The target is the bacterial hydrogenase maturation factor HypA.

Target sequence: MHELGIIVNINKTLAEVAADNGVSRISRVTLELGEVSGIVPELLEDCWKFYRKKTTLLEDAELEIETLPAVTFCEDCGARYETVRFGRQCPQCGSGRTYLLKGNECNIKEIEAC

Starting binder sequence: NGIRIFIAQRGDLIIMVALDPDNRRVILDIFRDGRRIQSAEFYFDDEDDEDEDYDRIYRRKGRNFLRRHARRVGLTDPEKKVVDEIIELLRQ

Computed backbone of the complex, before any changes:
């Protein structure tokens, strides 16, 4: 499962960050998730609930997911526009010469520990 | 008070800022391609007031530290952009 591999990699990163900062228990992890990343937040949450139980570091950790808007850039007129609303076609000039500027992220944004 | 760690990434750069009010410190780590290229730790000799909002105070201390540090070490333009992202996170 795609979301499973993501959680495994995140947990590896969290373990490294915790070790570097002398943290034994994490209480909250906030992820930034791009709205066109192809990652399903509900499945990611389900994977989190299952895999957090495997370590004492994460067993009580809440996962928060913040969705980031996708923004597309038009190469012909320089417009920046909402990818989900208008797709590949620029709403300002009609050009199809566009590319995704942001919106495919899956990053750790914040970790809270005590 | 707990420790809060903020992370920003752009390309091969990762910047981490830890706010640790209980130990009166802020920690900065910069990684390139997974390797730590810089680490800095600053202690603050603050007199604490029990009514103070330490989250707000240490977010501000973190922002000020990042700005001073970026000027001192002469960061590249990509590095400055990642520092600006962390500064914005600390405003939230």
């Amino acid at each position: 499962m795609h979301e499973l591999g993501i959680i495994v990699n995140i947990n590896k990163t969290l373990a490294e960050v915790a070790a570097d900062n002398g943290v034994s228990r994490i209480s909250r992890v906030t992820l930034e998730l791009g709205e066109v990343s192809g990652i399903v937040p509900e499945l990611l949450e389900d994977c989190w609930k299952f895999y957090r139980k495997k370590t004492t570091l994460l067993e009580d950790a809440e996962l928060e997911i913040e969705t980031l808007p996708a923004v597309t850039f038009c190469e012909d007129c320089g417009a920046r526009y909402e990818t989900v609303r208008f797709g590949r076609q620029c709403p300002q000039c009609g050009s199809g010469r566009t590319y995704l500027l942001k919106g495919n992220e899956c990053n750790i944004k914040e970790i809270e520990a005590c | 008070n707990g420790i809060r760690i903020f992370i920003a990434q752009r390309g091969d750069l990762i910047i981490m800022v830890a706010l640790d009010p209980d130990n009166r410190r802020v920690i900065l780590d910069i990684f390139r391609d997974g390797r730590r290229i810089q680490s800095a730790e600053f202690y603050f000799d603050d007199e604490d007031d029990e009514d103070e909002d330490y989250d707000r105070i240490y977010r501000r201390k973190g922002r000020n530290f990042l700005r001073r540090h970026a000027r001192r070490v002469g960061l590249t333009d990509p590095e400055k952009k990642v520092v600006d992202e962390i500064i914005e996170l600390l405003r939230q």

All structures and binding outcomes described here are computational predictions, and none has been measured.

The first candidate carries the binder swaps R4K and R36N, and its predicted binding is reduced. In strand 1, R4 forms a salt bridge with target E110, whereas K4 rests against target E112. In strand 4, N36 loses the salt bridge from R36 to target D20. Either missing charge pair could account for the decline. The starting design remains the parent, the best design so far.

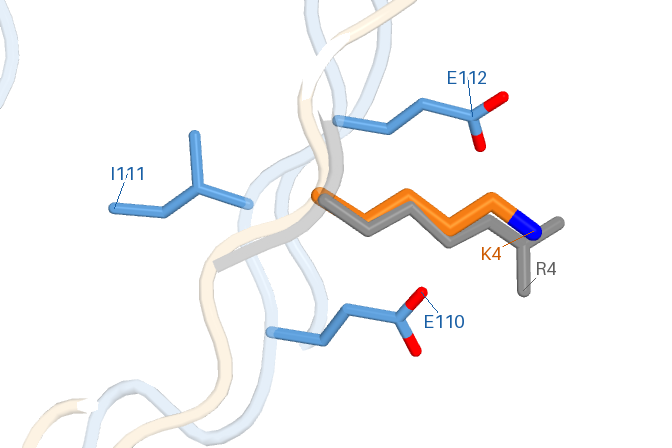
R4K beside target E110, I111 and E112, with the old side chain gray, the new one orange and target residues blue. Only one of the repeated predictions is pictured each time, with dashes for its possible hydrogen bonds; only those that persist from model to model count as bonds in the text.

Combining F6S with F31L is predicted to be harmful. The F6 ring in strand 1 lies against target E110, but the small serine only grazes target K109 and E110. In strand 3, L31 gives up a faint contact with target D20. Binder I3 and L89 also lose their packing on target A113 and K109, respectively, suggesting a wider loosening.

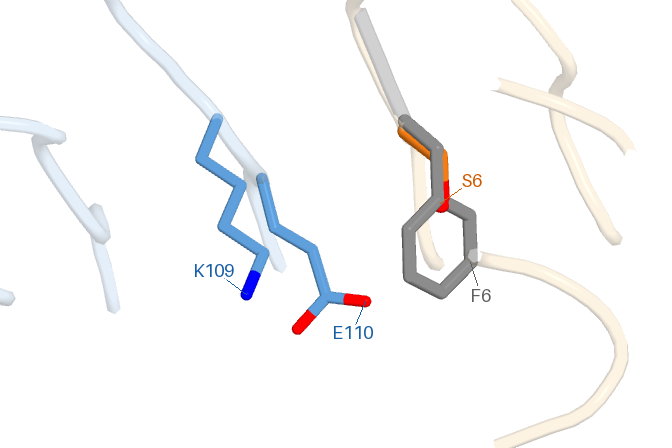
F6S with target K109 and E110.

A candidate with I3W and L89Q ranks far lower than the parent. Binder I3 packs against target A113 and shares a backbone hydrogen bond with it, while L89 in helix 2 contacts target K109. The candidate cannot be placed reliably on the target, so crowding by tryptophan and loss of leucine's nonpolar contact are only possible explanations.

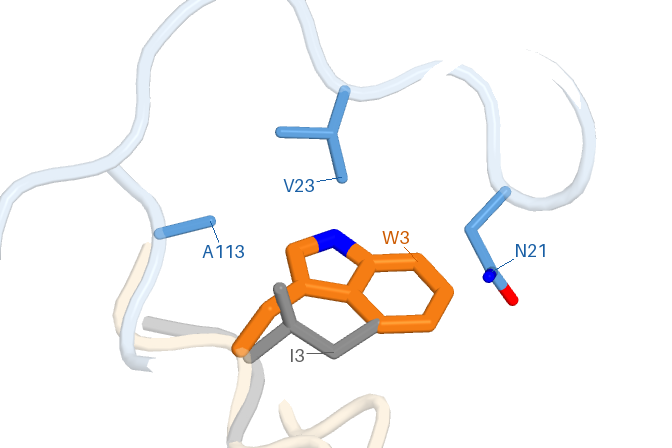
I3W near target N21, V23 and A113.

Together, I3V, R4N, M16F and F31H greatly reduce predicted binding. The parent residues meet target A113, E110, V17 and, marginally, D20, in that order. Asparagine removes the charge behind a salt bridge, and phenylalanine puts a rigid ring in place of flexible methionine in strand 2. No dependable complex emerges, and no swap can be singled out.

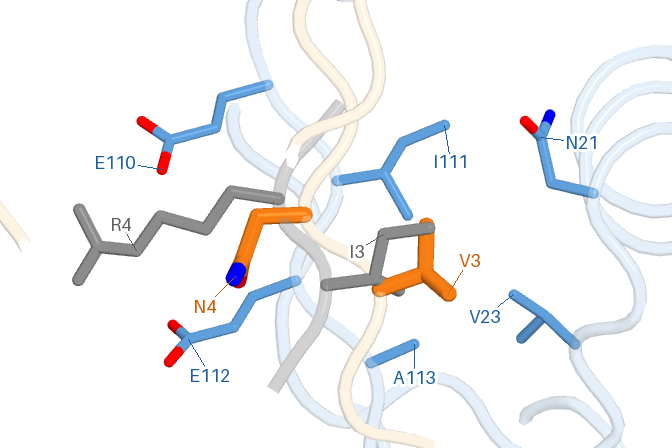
I3V and R4N, overlaid on the parent's pose, with target N21, V23, E110, I111, E112 and A113.

The pair I5L and L89Q is predicted to be very harmful. In the parent, I5 hydrogen-bonds through its backbone to target I111 and packs against helical target residues V17 and N21. Leucine's different branching may fit poorly, but the new binding geometry is uncertain. L89Q, which alters the contact with target K109, now appears in two large declines without being tested alone.

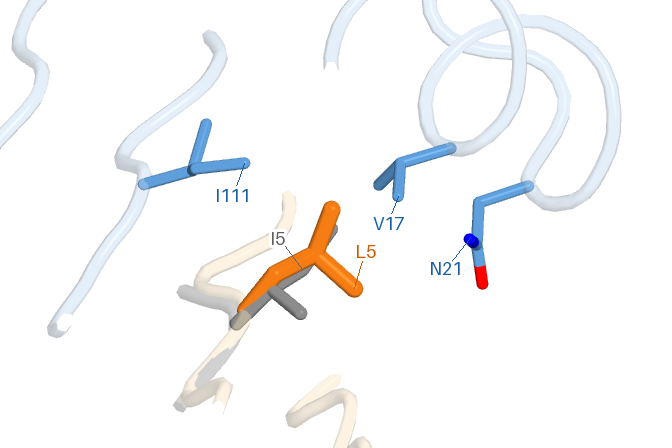
I5L among target V17, N21 and I111.

With I7P and R36H, predicted binding falls sharply. Binder I7 packs against target I108 and pairs with the backbone of target K109. Proline lacks an amide hydrogen and generally disrupts strand pairing, while mostly neutral histidine is a poor substitute for arginine opposite target D20. Both explanations rest on chemistry, as the candidate has no reliable pose.

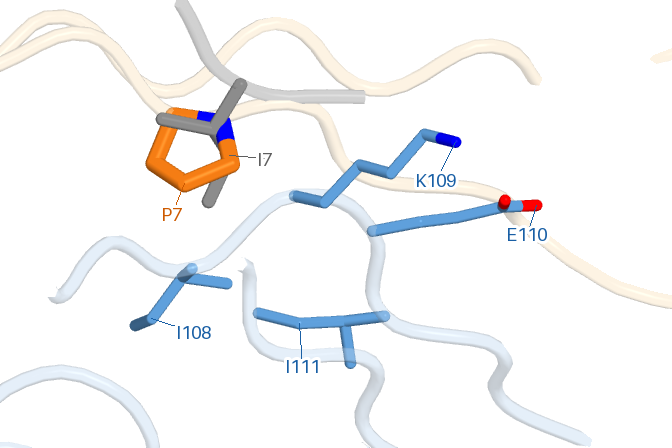
I7P alongside target I108, K109, E110 and I111.

The candidate bearing M16F and I27E ranks much lower. Parent M16 leans on target V17, and I27 in strand 3 brushes target N21. A bulkier ring and a new negative charge may both suit this helix poorly, given the acidic target D20, although the modelled placement is too uncertain to tell.

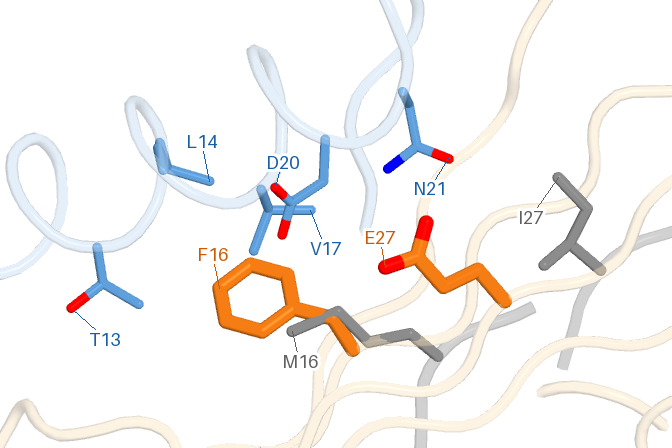
M16F and I27E with target T13, L14, V17, D20 and N21.

Introducing R4A and R36M strongly reduces predicted binding. Neither replacement can form the parent's salt bridges to target E110 and D20, and no convincing bound arrangement is found. The drop exceeds that for R4K with R36N, which retains a positive charge, consistent with these charges helping to position the binder.

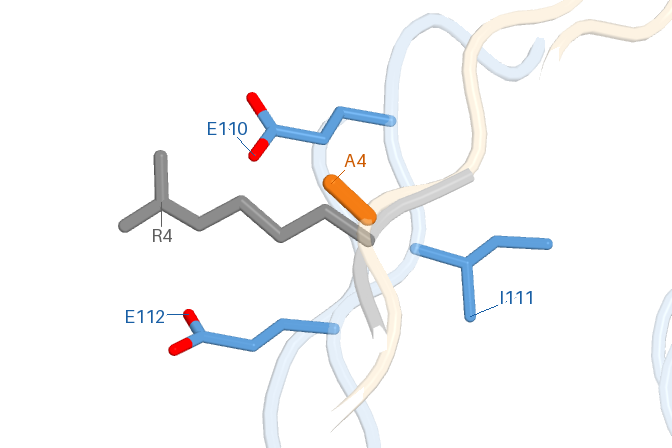
R4A, superimposed on the parent's pose, near target E110, I111 and E112.

I5V with Q92R is predicted to be highly harmful. The shorter V5 keeps the backbone bond to target I111 and the contact with target V17, but no longer packs against target N21. At the binder's C-terminus, R92 loses glutamine's hydrogen bond to target K109, possibly through charge repulsion. New packing between binder R4 and target E112 does not compensate.

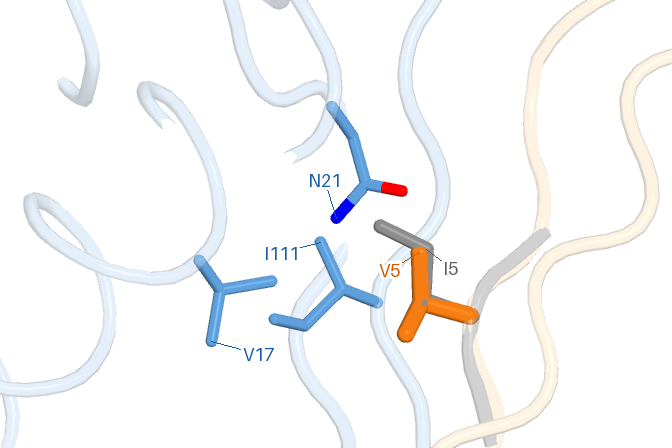
I5V beside target V17, N21 and I111.

Swapping in G74P and L89Y improves predicted binding. Whereas L89 packs only against target K109, Y89 also reaches target E110 and hydrogen-bonds to it. Tyrosine plausibly suits this pair by offering a ring to their aliphatic stems and a hydroxyl to the carboxylate. Loop position 74 makes no stable target contact before or after, though proline could help indirectly. This candidate replaces the starting design as the parent.

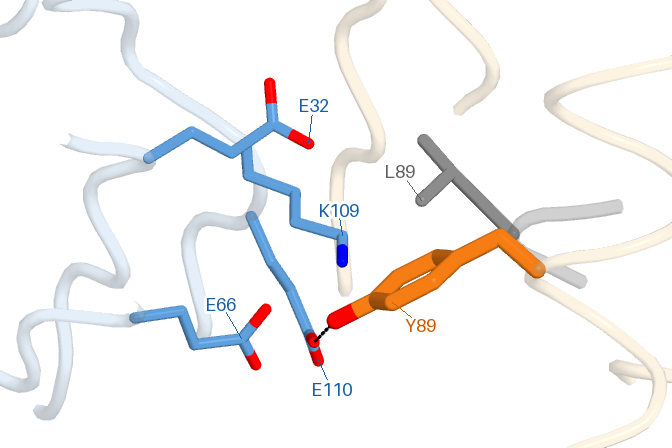
L89Y with target E32, E66, K109 and E110.

A candidate combining G2L, F6R and I7W ranks far below the new parent. L2 only skims the target, and W7 keeps isoleucine's contacts while adding target V17. R6 still packs against target E110 but brings a positive charge close to target K109. That repulsion, or tryptophan's bulk, may disturb the neighbours: binder R4 loses its salt bridge, and I3 and Y89 lose packing on target A113 and K109, respectively.

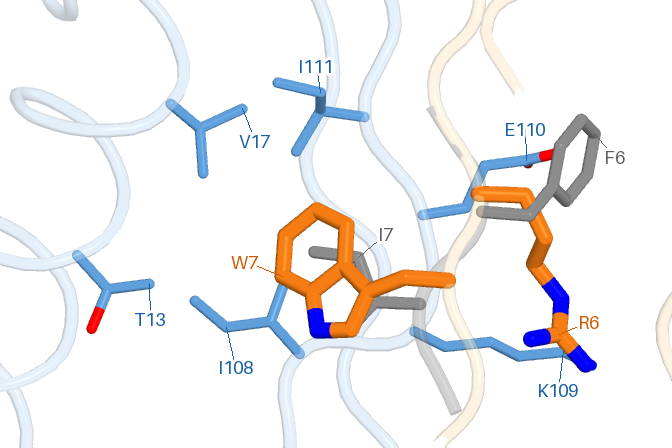
I7W and F6R near target T13, V17, I108, K109, E110 and I111.

N1G together with S39R is predicted to be helpful. In strand 4, S39 has no lasting target contact, but the longer R39 hydrogen-bonds to the backbone of target D20. This bond is the likelier source of the gain, since position 1 stays unengaged. Although binder D29 now lies near the like-charged target D20, the candidate becomes the parent.

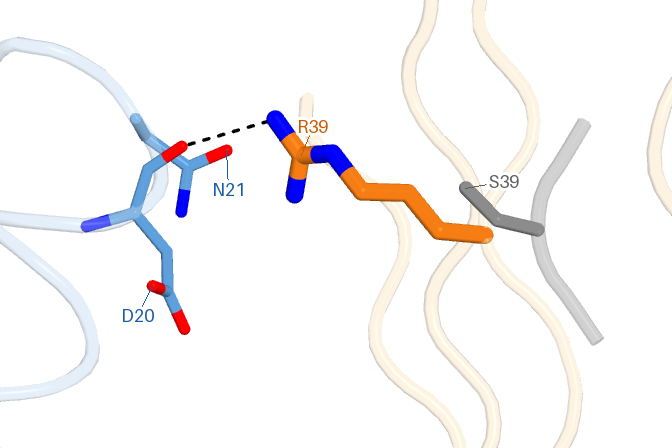
S39R beside target D20 and N21.

Predicted binding is greatly reduced by R4E, A18N, I27S and F31I. Parent R4 sits near the positive target R28 but pairs with target E110, which glutamate would be expected to repel. The other swaps alter light, nonpolar contacts: binder A18 and I27 with target N21, and F31 with target D20. With no trustworthy pose, the cause stays unresolved.

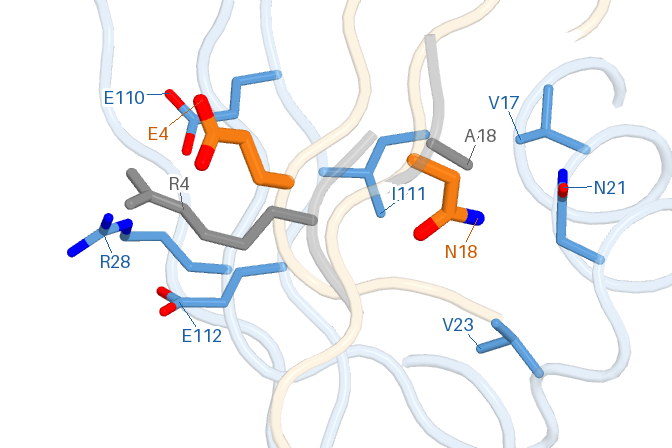
R4E and A18N, laid onto the parent's pose, with target V17, N21, V23, R28, E110, I111 and E112.

The swaps F6M, R36H and R39Y give a candidate that ranks far lower. M6 preserves packing against target E110, but H36 loses the salt bridge to target D20 and Y39 loses the hydrogen bond to its backbone. Releasing this helix probably outweighs the relief of separating binder D29 from target D20.

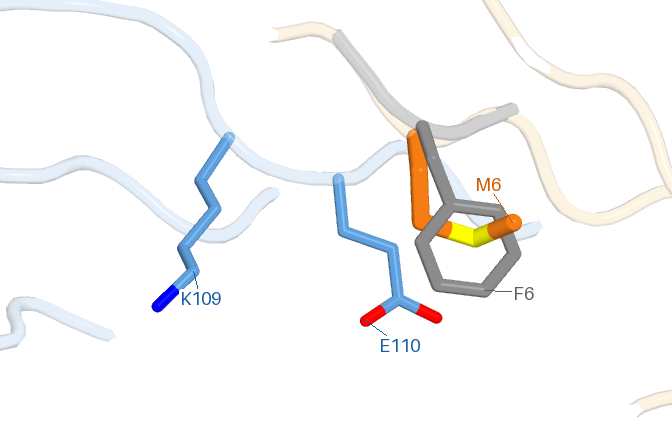
F6M next to target K109 and E110.

With I3V, F6Y, Q38H and F42K, the candidate ranks higher. V3 retains the backbone bond to target A113, while its packing shifts to target V23, and Y6 keeps an aromatic ring against target E110. Positions 38 and 42 in strand 4 have no persistent target contact in either design. The contacts do not clearly explain the gain, but I3V, earlier part of a large decline, is tolerated here. All four swaps carry forward.

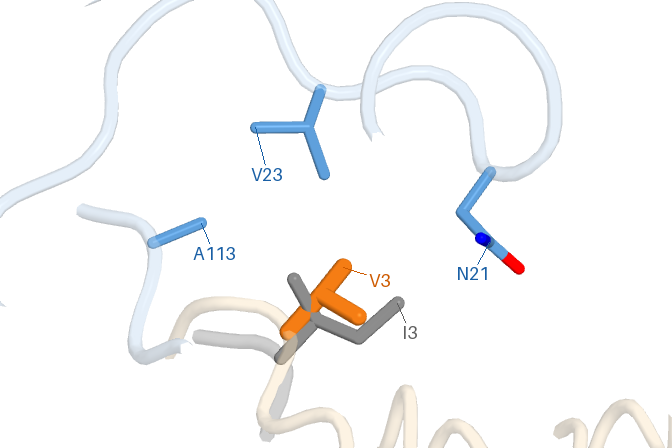
I3V with target N21, V23 and A113.

Adding G2I, N23R and F65E improves predicted binding. Near the N-terminus, G2 scarcely reaches target A113, whereas I2 supplies a side chain that packs against target E112. In another binder loop, R23 gains a hydrogen bond to the backbone of target G22. Position 65 in helix 1 stays off the interface. Binder R4 loses its salt bridge to target E110 but pairs with target E112 instead. The new loop contacts may explain the gain, and all three swaps are kept.

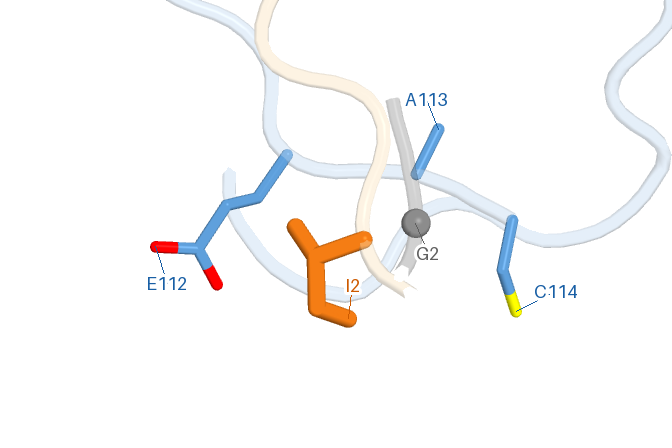
G2I near target E112, A113 and C114.

This last candidate is the best overall, ranking far above the starting design with a confidently predicted interface.

Final binder sequence: GIVRIYIAQRGDLIIMVALDPDRRRVILDIFRDGRRIHRAEKYFDDEDDEDEDYDRIYRRKGRNELRRHARRVPLTDPEKKVVDEIIEYLRQ

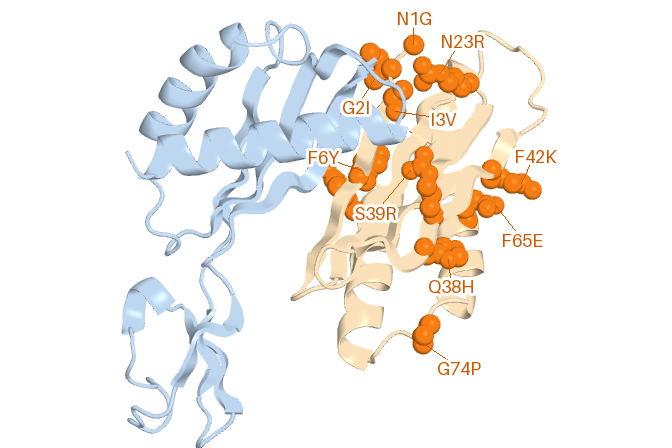
The final complex, with the target pale blue, the binder pale orange and side chains that differ from the start as orange spheres.

The predictions favor a binder whose first strand pairs with HypA through backbone hydrogen bonds from positions 3, 5 and 7 to target A113, I111 and K109. Beta-branched nonpolar residues suit these positions: valine or isoleucine at 3, and isoleucine at 5 and 7. Around them, the favored binder has I2 against target E112, R4 paired with target E110 or E112, an aromatic ring at 6 against target E110, and Y89 spanning target K109 and E110. At the target's helix and adjoining loop, binder M16 and I27 pack against target V17 and N21, R36 pairs with target D20, and R39, R25 and R23 bond to the backbone of target D20, N21 and G22, respectively.

Because every swap is tested alongside others, the features to avoid are inferences. The predictions disfavor proline or tryptophan at the strand-pairing positions, added positive charge near target K109, glutamine at binder position 89, phenylalanine at 16, polar residues at 27, and removal of the arginines at 4, 36 and 39.